# Editing a minibinder against a Parafrankia thioredoxin

The target is thiol reductase thioredoxin from Parafrankia, or possibly one domain of it. The site combines a helical stretch of charged and hydrophobic side chains with neighboring loops.

Target sequence: MSADGRDLTGELAALGQVPGEVATLLQFSTAFCAPCRSTRRMLAEVAAVVPGVRHVEVDAESHLELVRRLAVRSTPTVLVLDSSGTEVRRASGAPPTRAAVIATLASLGEIFPGDPQSGPDGDSVDLSRKG

Starting minibinder, 72 residues: DEEEALSEKLLEKYIRKLKKELEEADSPEEMRRLFERQLRRLVRAMRRKGISEEEARRYAEVFTLFFELYMN

This is the structural model for those sequences.
């Protein structure tokens, strides 16, 4: 479990952004990053289909001091922020998969609001989840 | 802050120089040599302008971060 508790609302505001209602997918990219285009496309698709999720892409070359403060060492790096703008997950070193992003959003407890009668765990909990 | 503004201007200059050289480099070893050379030049330029050792170290770290991003 990541214990990142870092509040990024100030950084988002400096970028002209606000936290997504449910989550923010904050992507750091460069022009020379081969996998960044596919990551951008995947994150944009997730943000389009999951209500309340905002995709924010930062050009790391133009924001190197921010990149340094956040300890971003490679691109793409994707931070998942909760609705209060707090970092709750980070993927770096390799692009995150769509499945990992969806799983993280689900753990924030707001991605599937339309099925309240499923109960706390539902009857068919998928226990095959793996790292 | 005049020192910070000067450091940022120097950093931008040397990142631009390094990017141009890296685009033409043929191997990771050559890229690393180019990086090391420009890093030494940046540090020398900052010292020549009287930038504090602490500030120079910070901006050297930022310059190195750019290279790490380029290579990874």
């Amino acid at each position: 479990m990541s214990a990142d508790g870092r509040d990024l609302t100030g950084e988002l505001a400096a970028l002209g952004q606000v936290p997504g209602e449910v989550a923010t997918l904050l992507q750091f990219s460069t022009a020379f990053c081969a996998p960044c285009r596919s990551t951008r496309r995947m994150l944009a698709e997730v943000a389009a289909v999951v209500p309340g999720v905002r995709h924010v892409e930062v050009d790391a070359e133009s924001h190197l001091e921010l990149v340094r403060r956040l300890a971003v060492r490679s691109t793409p790096t994707v931070l998942v922020l909760d609705s209060s703008g707090t970092e709750v997950r980070r993927a770096s070193g390799a692009p995150p998969t769509r499945a990992a992003v969806i799983a993280t959003l689900a753990s924030l407890g707001e991605i599937f609001p339309g099925d309240p009668q499923s109960g706390p765990d539902g009857d068919s909990v998928d226990l095959s989840r793996k790292g | 802050d005049e020192e910070e503004a000067l450091s940022e201007k120097l950093l931008e200059k040397y990142i631009r120089k390094l990017k141009k050289e890296l685009e033409e480099a043929d191997s990771p070893e050559e890229m690393r040599r180019l990086f090391e050379r420009q890093l030494r030049r940046l540090v020398r330029a900052m010292r020549r302008k009287g930038i504090s050792e602490e500030e120079a170290r910070r901006y050297a770290e930022v310059f190195t971060l750019f290279f790490e991003l380029y290579m990874n």

The target's helical stretch includes Glu61, Leu64, Glu65, Val67 and Arg68, while its loops supply Phe32, Arg73, Ser74 and Thr75. Every structure and outcome here is computed, not measured in a lab. Each variant is compared with the baseline, the best design so far.

## Variant 1

Q: Does the binder bind the target better with Arg58→Pro?

A: No, it is predicted to bind worse. Arg58, in binder helix 3, forms a salt bridge with target Glu65 and rests against the like-charged target Arg68. With proline, no reliable binding pose emerges. Proline cannot make that bridge and may also distort the helix.

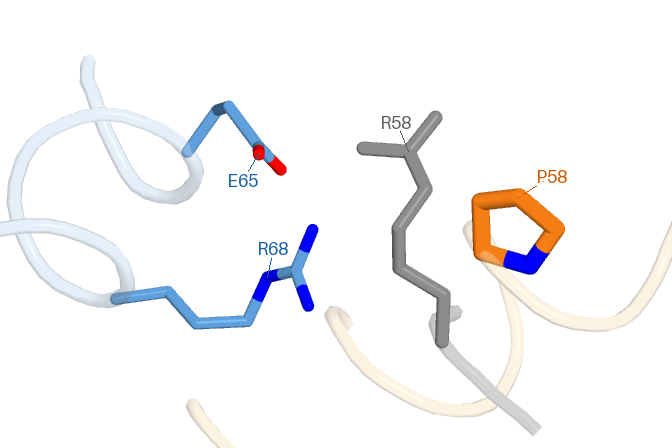
Arg58→Pro near target Glu65 and Arg68, with the old side chain gray, the new one orange and target residues blue. The close-ups each come from a single predicted structure, whose polar contacts are dashed; the text goes by what most predictions agree on, which may be fewer bonds.

## Variant 2

Q: What would you expect from Glu61→Leu in the binder?

A: Expect weaker binding. The binder's Glu61, in helix 3, only grazes target Arg68, yet the leucine version has no clear placement. A negative charge near that arginine may matter even without close contact.

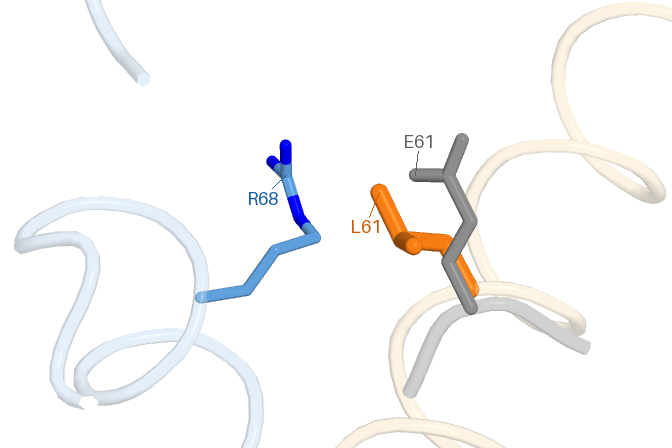
Binder Glu61→Leu beside target Arg68.

## Variant 3

Q: If Ile15→Trp/Arg58→Tyr/Asn72→Glu were the only difference from the baseline, would binding stay the same?

A: No, predicted binding decreases. Ile15, in binder helix 1, brushes target Leu64, and the binder's terminal Asn72 skims target Arg73, Ser74 and Thr75. Tyrosine cannot keep Arg58's salt bridge to target Glu65, but the pose becomes uncertain and no single edit can be blamed.

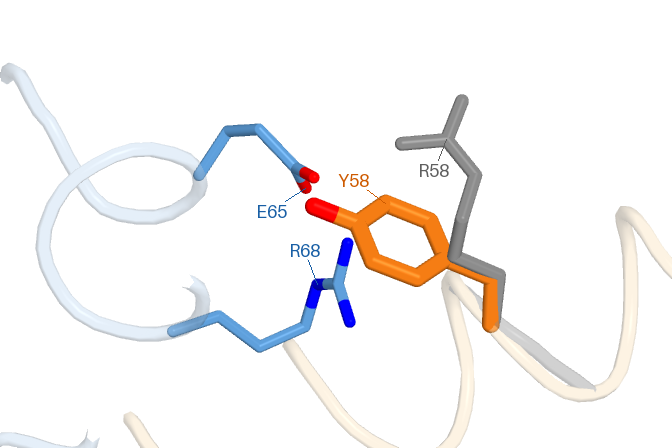
Arg58→Tyr, overlaid on the baseline pose, with target Glu65 and Arg68.

## Variant 4

Q: If we introduce Ile15→Tyr, should the binder improve?

A: No, expect a decline. Isoleucine's light touch on target Leu64 gives way to an unresolved interface. Perhaps this spot on helix 1 lacks room for an aromatic ring.

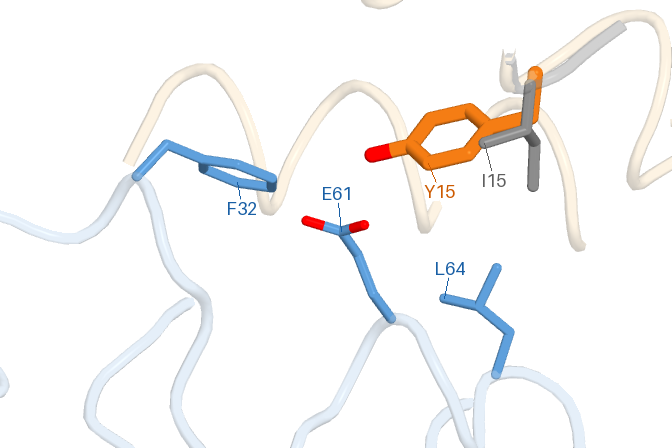
Ile15→Tyr, overlaid on the baseline pose, with target Phe32, Glu61 and Leu64.

## Variant 5

Q: Might Ile15→Trp alone make the design bind more poorly?

A: Yes, poorer binding is expected. With tryptophan replacing the isoleucine next to target Leu64, the binder has no dependable placement. The same result from two aromatic residues strengthens the case that bulk is the problem.

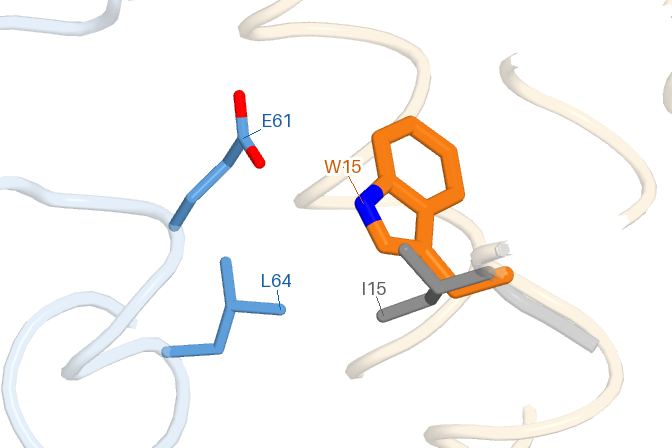
Ile15→Trp, overlaid on the baseline pose, with target Glu61 and Leu64.

## Variant 6

Q: Would Phe66→Met hurt the binder's grip?

A: Yes, it weakens predicted binding. Phe66, in binder helix 3, nestles against target Phe32, Glu61 and Leu64, whereas methionine leaves the docking in doubt. A flexible chain, though hydrophobic, probably cannot replace the ring's broad, flat face.

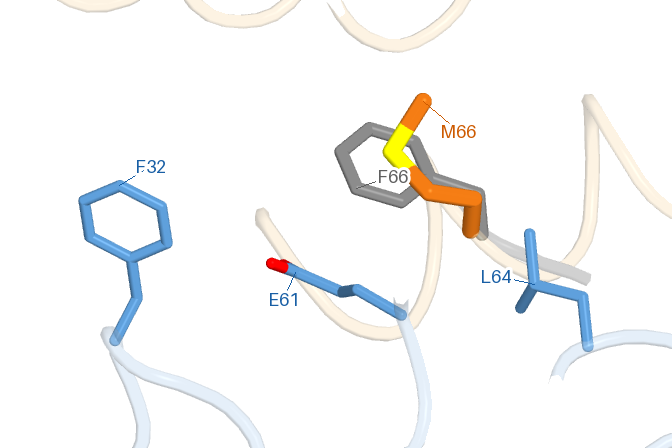
Phe66→Met among target Phe32, Glu61 and Leu64.

## Variant 7

Q: Does the binder do better with Lys19→Arg/Glu61→Gln/Tyr70→Phe?

A: No, modelled binding is worse. In the baseline, Lys19 on binder helix 1 pairs with target Glu61, binder Glu61 grazes target Arg68, and Tyr70 on binder helix 3 leans on target Phe32. The variant has no convincing pose. Losing the acid at binder position 61 echoes variant 2, though the other edits could contribute.

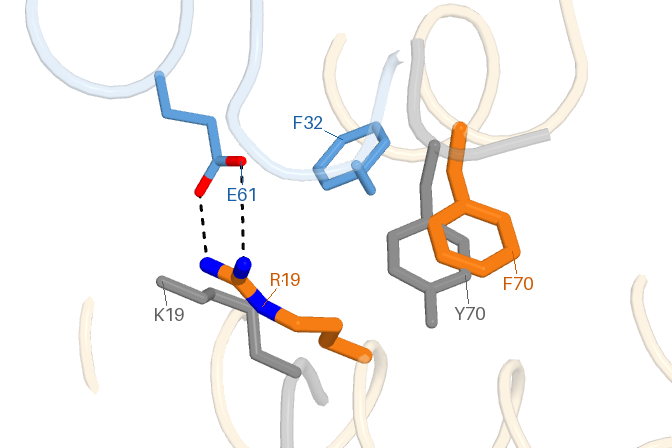
Lys19→Arg/Tyr70→Phe with target Phe32 and Glu61.

## Variant 8

Q: What would you expect from Ile15→Val/Leu65→Val/Tyr70→Phe?

A: Expect much stronger binding, and all three edits join the baseline. Binder Val15 still brushes target Leu64, and binder Phe70 still meets target Phe32. On helix 3, binder Val65 keeps leucine's contacts with target Val67 and Arg68 but gives up Arg73.

Elsewhere, binder Val62 gains contact with target Glu65, and binder Asn72 forms a hydrogen bond to the backbone of target Arg73. Smaller side chains may let the helices settle more snugly, but the credit belongs to the combination.

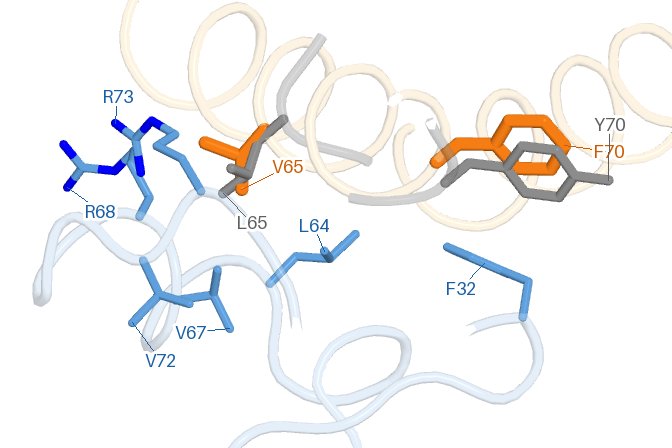
Leu65→Val/Tyr70→Phe with target Phe32, Val67, Arg68 and Arg73.

## Variant 9

Q: If Val65→Glu/Phe66→Ile/Leu69→Phe were the only difference from the baseline, would binding stay the same?

A: No, predicted binding falls sharply. These helix 3 residues form the binder's hydrophobic face: Val65 covers target Val67 and Arg68, Phe66 covers target Phe32 and Leu64, and Leu69 sits among target Phe32, Val67, Arg73 and Ser74. No clear pose survives, plausibly because the face changes in both charge and shape.

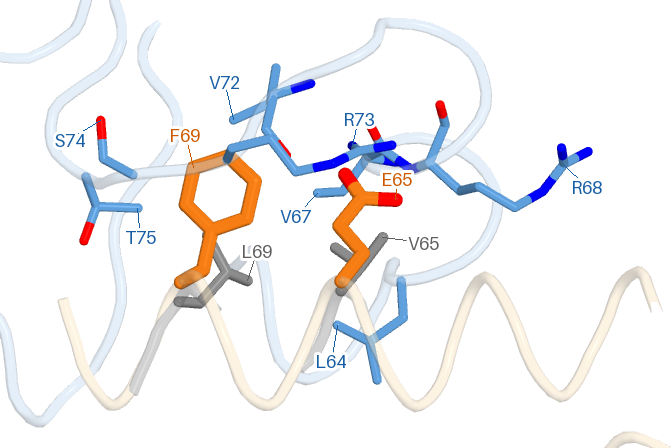
Val65→Glu/Leu69→Phe, overlaid on the baseline pose, with target Val67, Arg68, Arg73 and Ser74.

## Variant 10

Q: If we introduce Val62→Asp, should the binder improve?

A: Yes, improvement is expected, and the edit is carried forward. Valine, on binder helix 3, lies against target Leu64, Glu65 and Arg68. Aspartate keeps the first two contacts and turns the third into a salt bridge. That attraction apparently outweighs any repulsion from target Glu65.

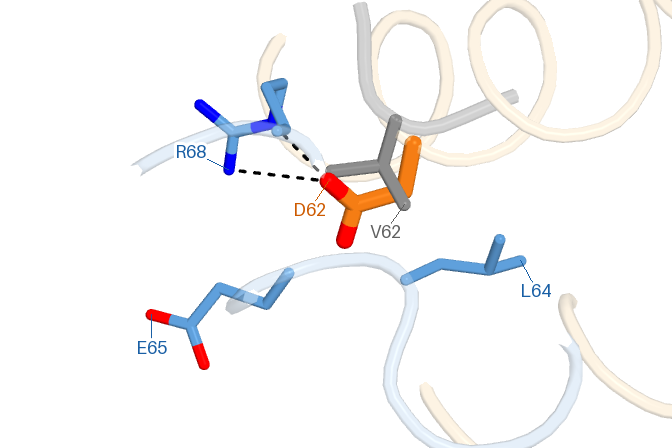
Val62→Asp with target Leu64, Glu65 and Arg68.

## Variant 11

Q: Might the Val65→Asp variant bind more poorly?

A: Yes, far poorer binding is expected. Valine's packing against target Val67 and Arg68 gives way to an undefined interface. Although that same arginine is nearby, this position is probably more enclosed than binder position 62, making it costly to strip water from a charge.

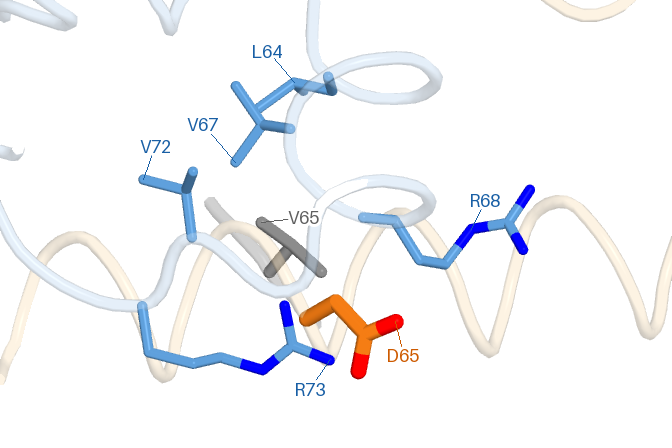
Val65→Asp, overlaid on the baseline pose, with target Leu64, Val67 and Arg68.

## Variant 12

Q: Would Arg58→Glu/Glu68→Gln hurt the binder's grip?

A: Yes, it greatly weakens predicted binding. Binder position 58 now only skims target Arg68, with either side chain. Glu68, on binder helix 3, forms a salt bridge with target Arg73, which glutamine reduces to a glancing contact. That loss is the likelier cause, although it is not tested alone.

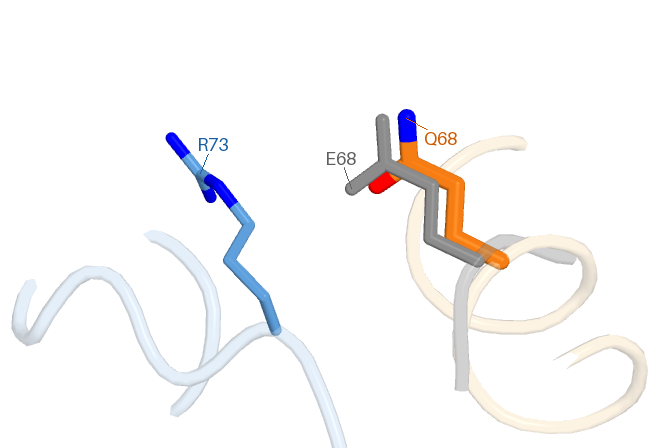
Glu68→Gln beside target Arg73.

## Variant 13

Q: Does the binder bind better with Leu11→His/Val65→Asp/Phe66→Asp?

A: No, it is predicted to bind far worse. Leu11, on binder helix 1, hardly reaches target Leu64, while binder Val65 and Phe66 together cover target Phe32, Leu64, Val67 and Arg68. The variant cannot be placed reliably. Two acids probably suit this largely oily patch badly, and Val65→Asp is already damaging alone.

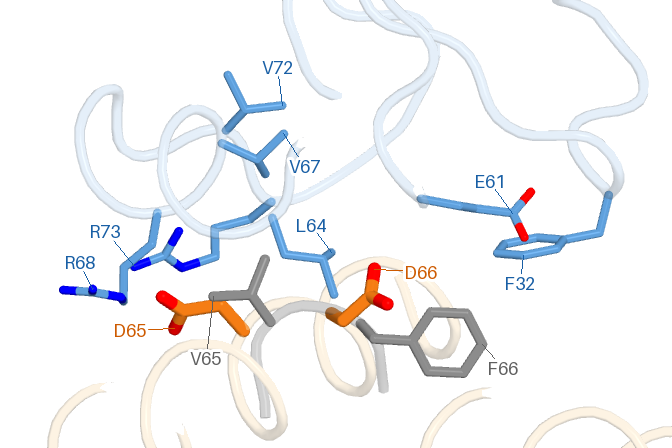
Val65→Asp/Phe66→Asp, overlaid on the baseline pose, with target Phe32, Leu64, Val67 and Arg68.

## Variant 14

Q: What would you expect from Arg58→Gln/Glu68→Asp/Leu69→Phe?

A: Expect much weaker binding. Binder Arg58 has little contact to lose, but the shorter aspartate may struggle to bridge to target Arg73, and phenylalanine may crowd leucine's niche by target Phe32 and Val67. With no trustworthy pose, both explanations remain guesses.

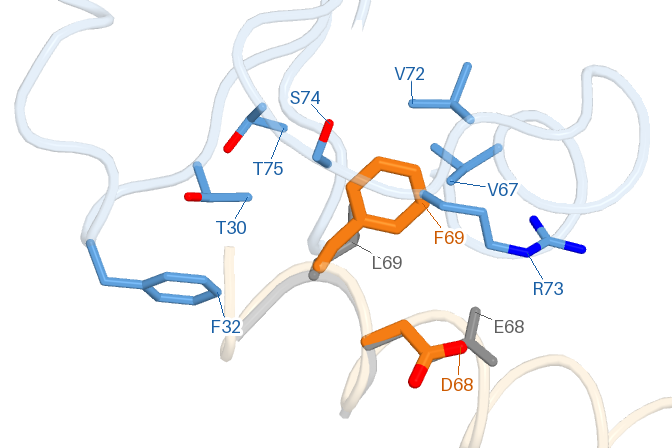
Glu68→Asp/Leu69→Phe, overlaid on the baseline pose, with target Phe32, Val67, Arg73 and Ser74.

## Variant 15

Q: If the binder differed from the baseline only by Lys19→His/Glu61→Trp/Leu69→Arg, would binding hold steady?

A: No, computed binding drops steeply. Binder Lys19 pairs with target Glu61, and binder Glu61 now forms a salt bridge with target Arg68. The edits threaten both pairs and put a positive charge in leucine's niche beside target Arg73. Any of these could explain why the pose becomes uncertain.

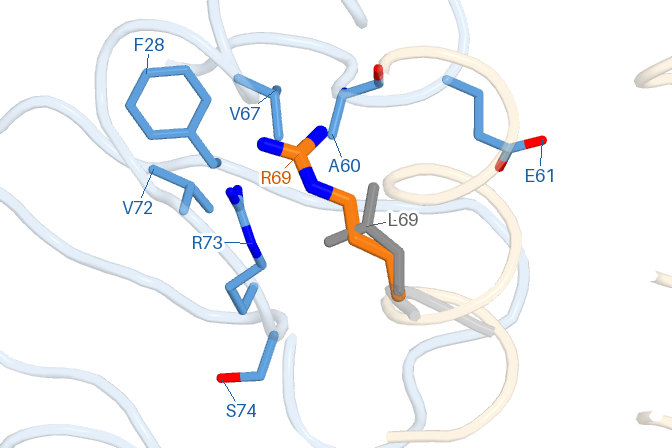
Leu69→Arg, overlaid on the baseline pose, with target Val67, Val72, Arg73 and Ser74.

## Variant 16

Q: If we introduce Lys19→Arg/Leu69→Trp, should the binder improve?

A: No, expect a large decline. Arginine keeps the charge that pairs with target Glu61, whereas tryptophan is much bigger than the leucine lodged among target Phe32, Val67, Arg73 and Ser74. Crowding may explain the lack of a settled pose, but Lys19→Arg also appears in variant 7 and cannot be cleared.

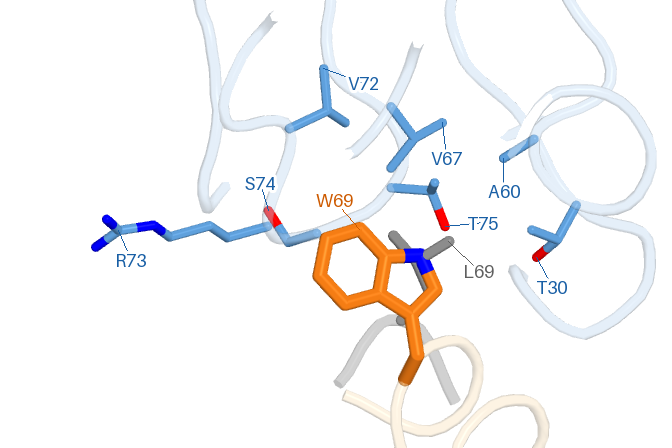
Leu69→Trp with target Val67, Val72, Arg73 and Ser74.

## Variant 17

Q: Might Phe66→Met make the current baseline bind more poorly?

A: Yes, much poorer binding is expected. The ring rests on target Phe32 and Leu64, and methionine again yields no credible docking. Seeing this in two backgrounds suggests that shape matters here as well as hydrophobicity.

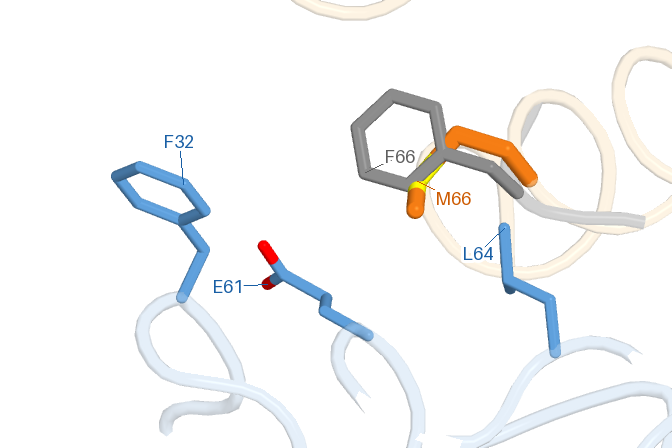
Phe66→Met with target Phe32, Glu61 and Leu64.

## Variant 18

Q: Would Glu12→Lys/Met46→Leu hurt the binder's grip?

A: No, it improves predicted binding, and both edits enter the baseline. Neither position, on binder helices 1 and 2 respectively, holds a consistent target contact before or after. Binder Glu68 gains packing against target Arg73, but the contacts do not explain how either edit helps.

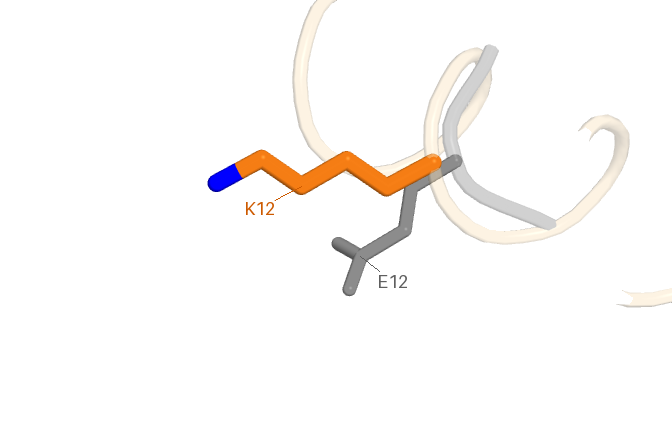
Glu12→Lys, with no target residue close enough to draw.

## Variant 19

Q: Does the binder bind better with Leu69→Ile/Asn72→Tyr?

A: No, modelled binding is far worse. Binder Asn72 hydrogen-bonds to the backbone of target Arg73 and touches target Ser74, residues that binder Leu69 also contacts. The variant has no well-defined pose. Isoleucine's different branching may spoil the fit, tyrosine may forfeit the hydrogen bond, or both.

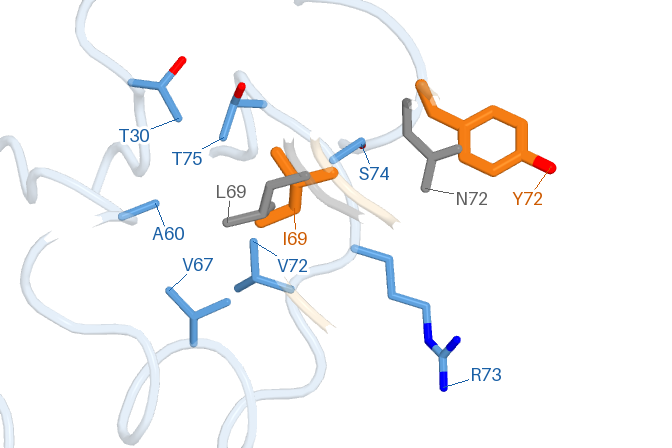
Leu69→Ile/Asn72→Tyr with target Val67, Arg73, Ser74 and Thr75.

## What this target wants

The best design is variant 18, predicted to bind far better than the start. It carries Glu12→Lys/Ile15→Val/Met46→Leu/Val62→Asp/Leu65→Val/Tyr70→Phe.

Final sequence: DEEEALSEKLLKKYVRKLKKELEEADSPEEMRRLFERQLRRLVRALRRKGISEEEARRYAEDFTVFFELFMN

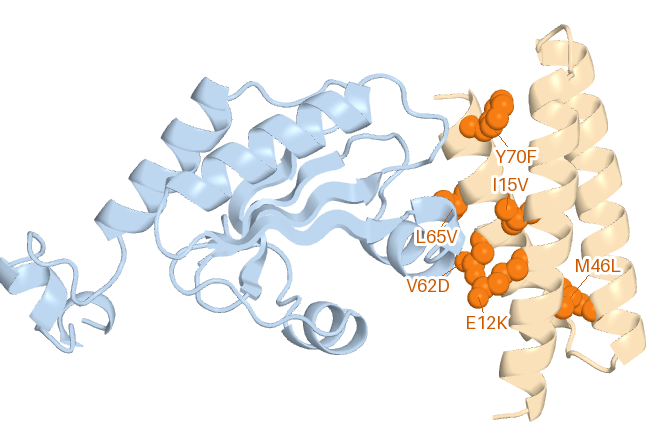
The final complex, with the target pale blue, the binder pale orange and side chains that differ from the start as orange spheres.

The predictions favor a closely fitted hydrophobic face on binder helix 3: a compact valine at 65, phenylalanines at 66 and 70, and leucine at 69, together covering target Phe32, Leu64 and Val67.

Around that face, they favor complementary charges. Binder Glu61 and Asp62 pair with target Arg68, binder Glu68 with target Arg73, and binder Lys19 with target Glu61. Binder Asn72 adds a hydrogen bond to the target's backbone.

Single edits to the binder argue against aromatic bulk at 15, proline at 58, leucine at 61, aspartate at 65 and methionine at 66. Every variant that replaces binder Lys19, Glu68, Leu69 or Asn72 also fares worse, though always with other edits present, so the predictions more tentatively favor leaving those four alone.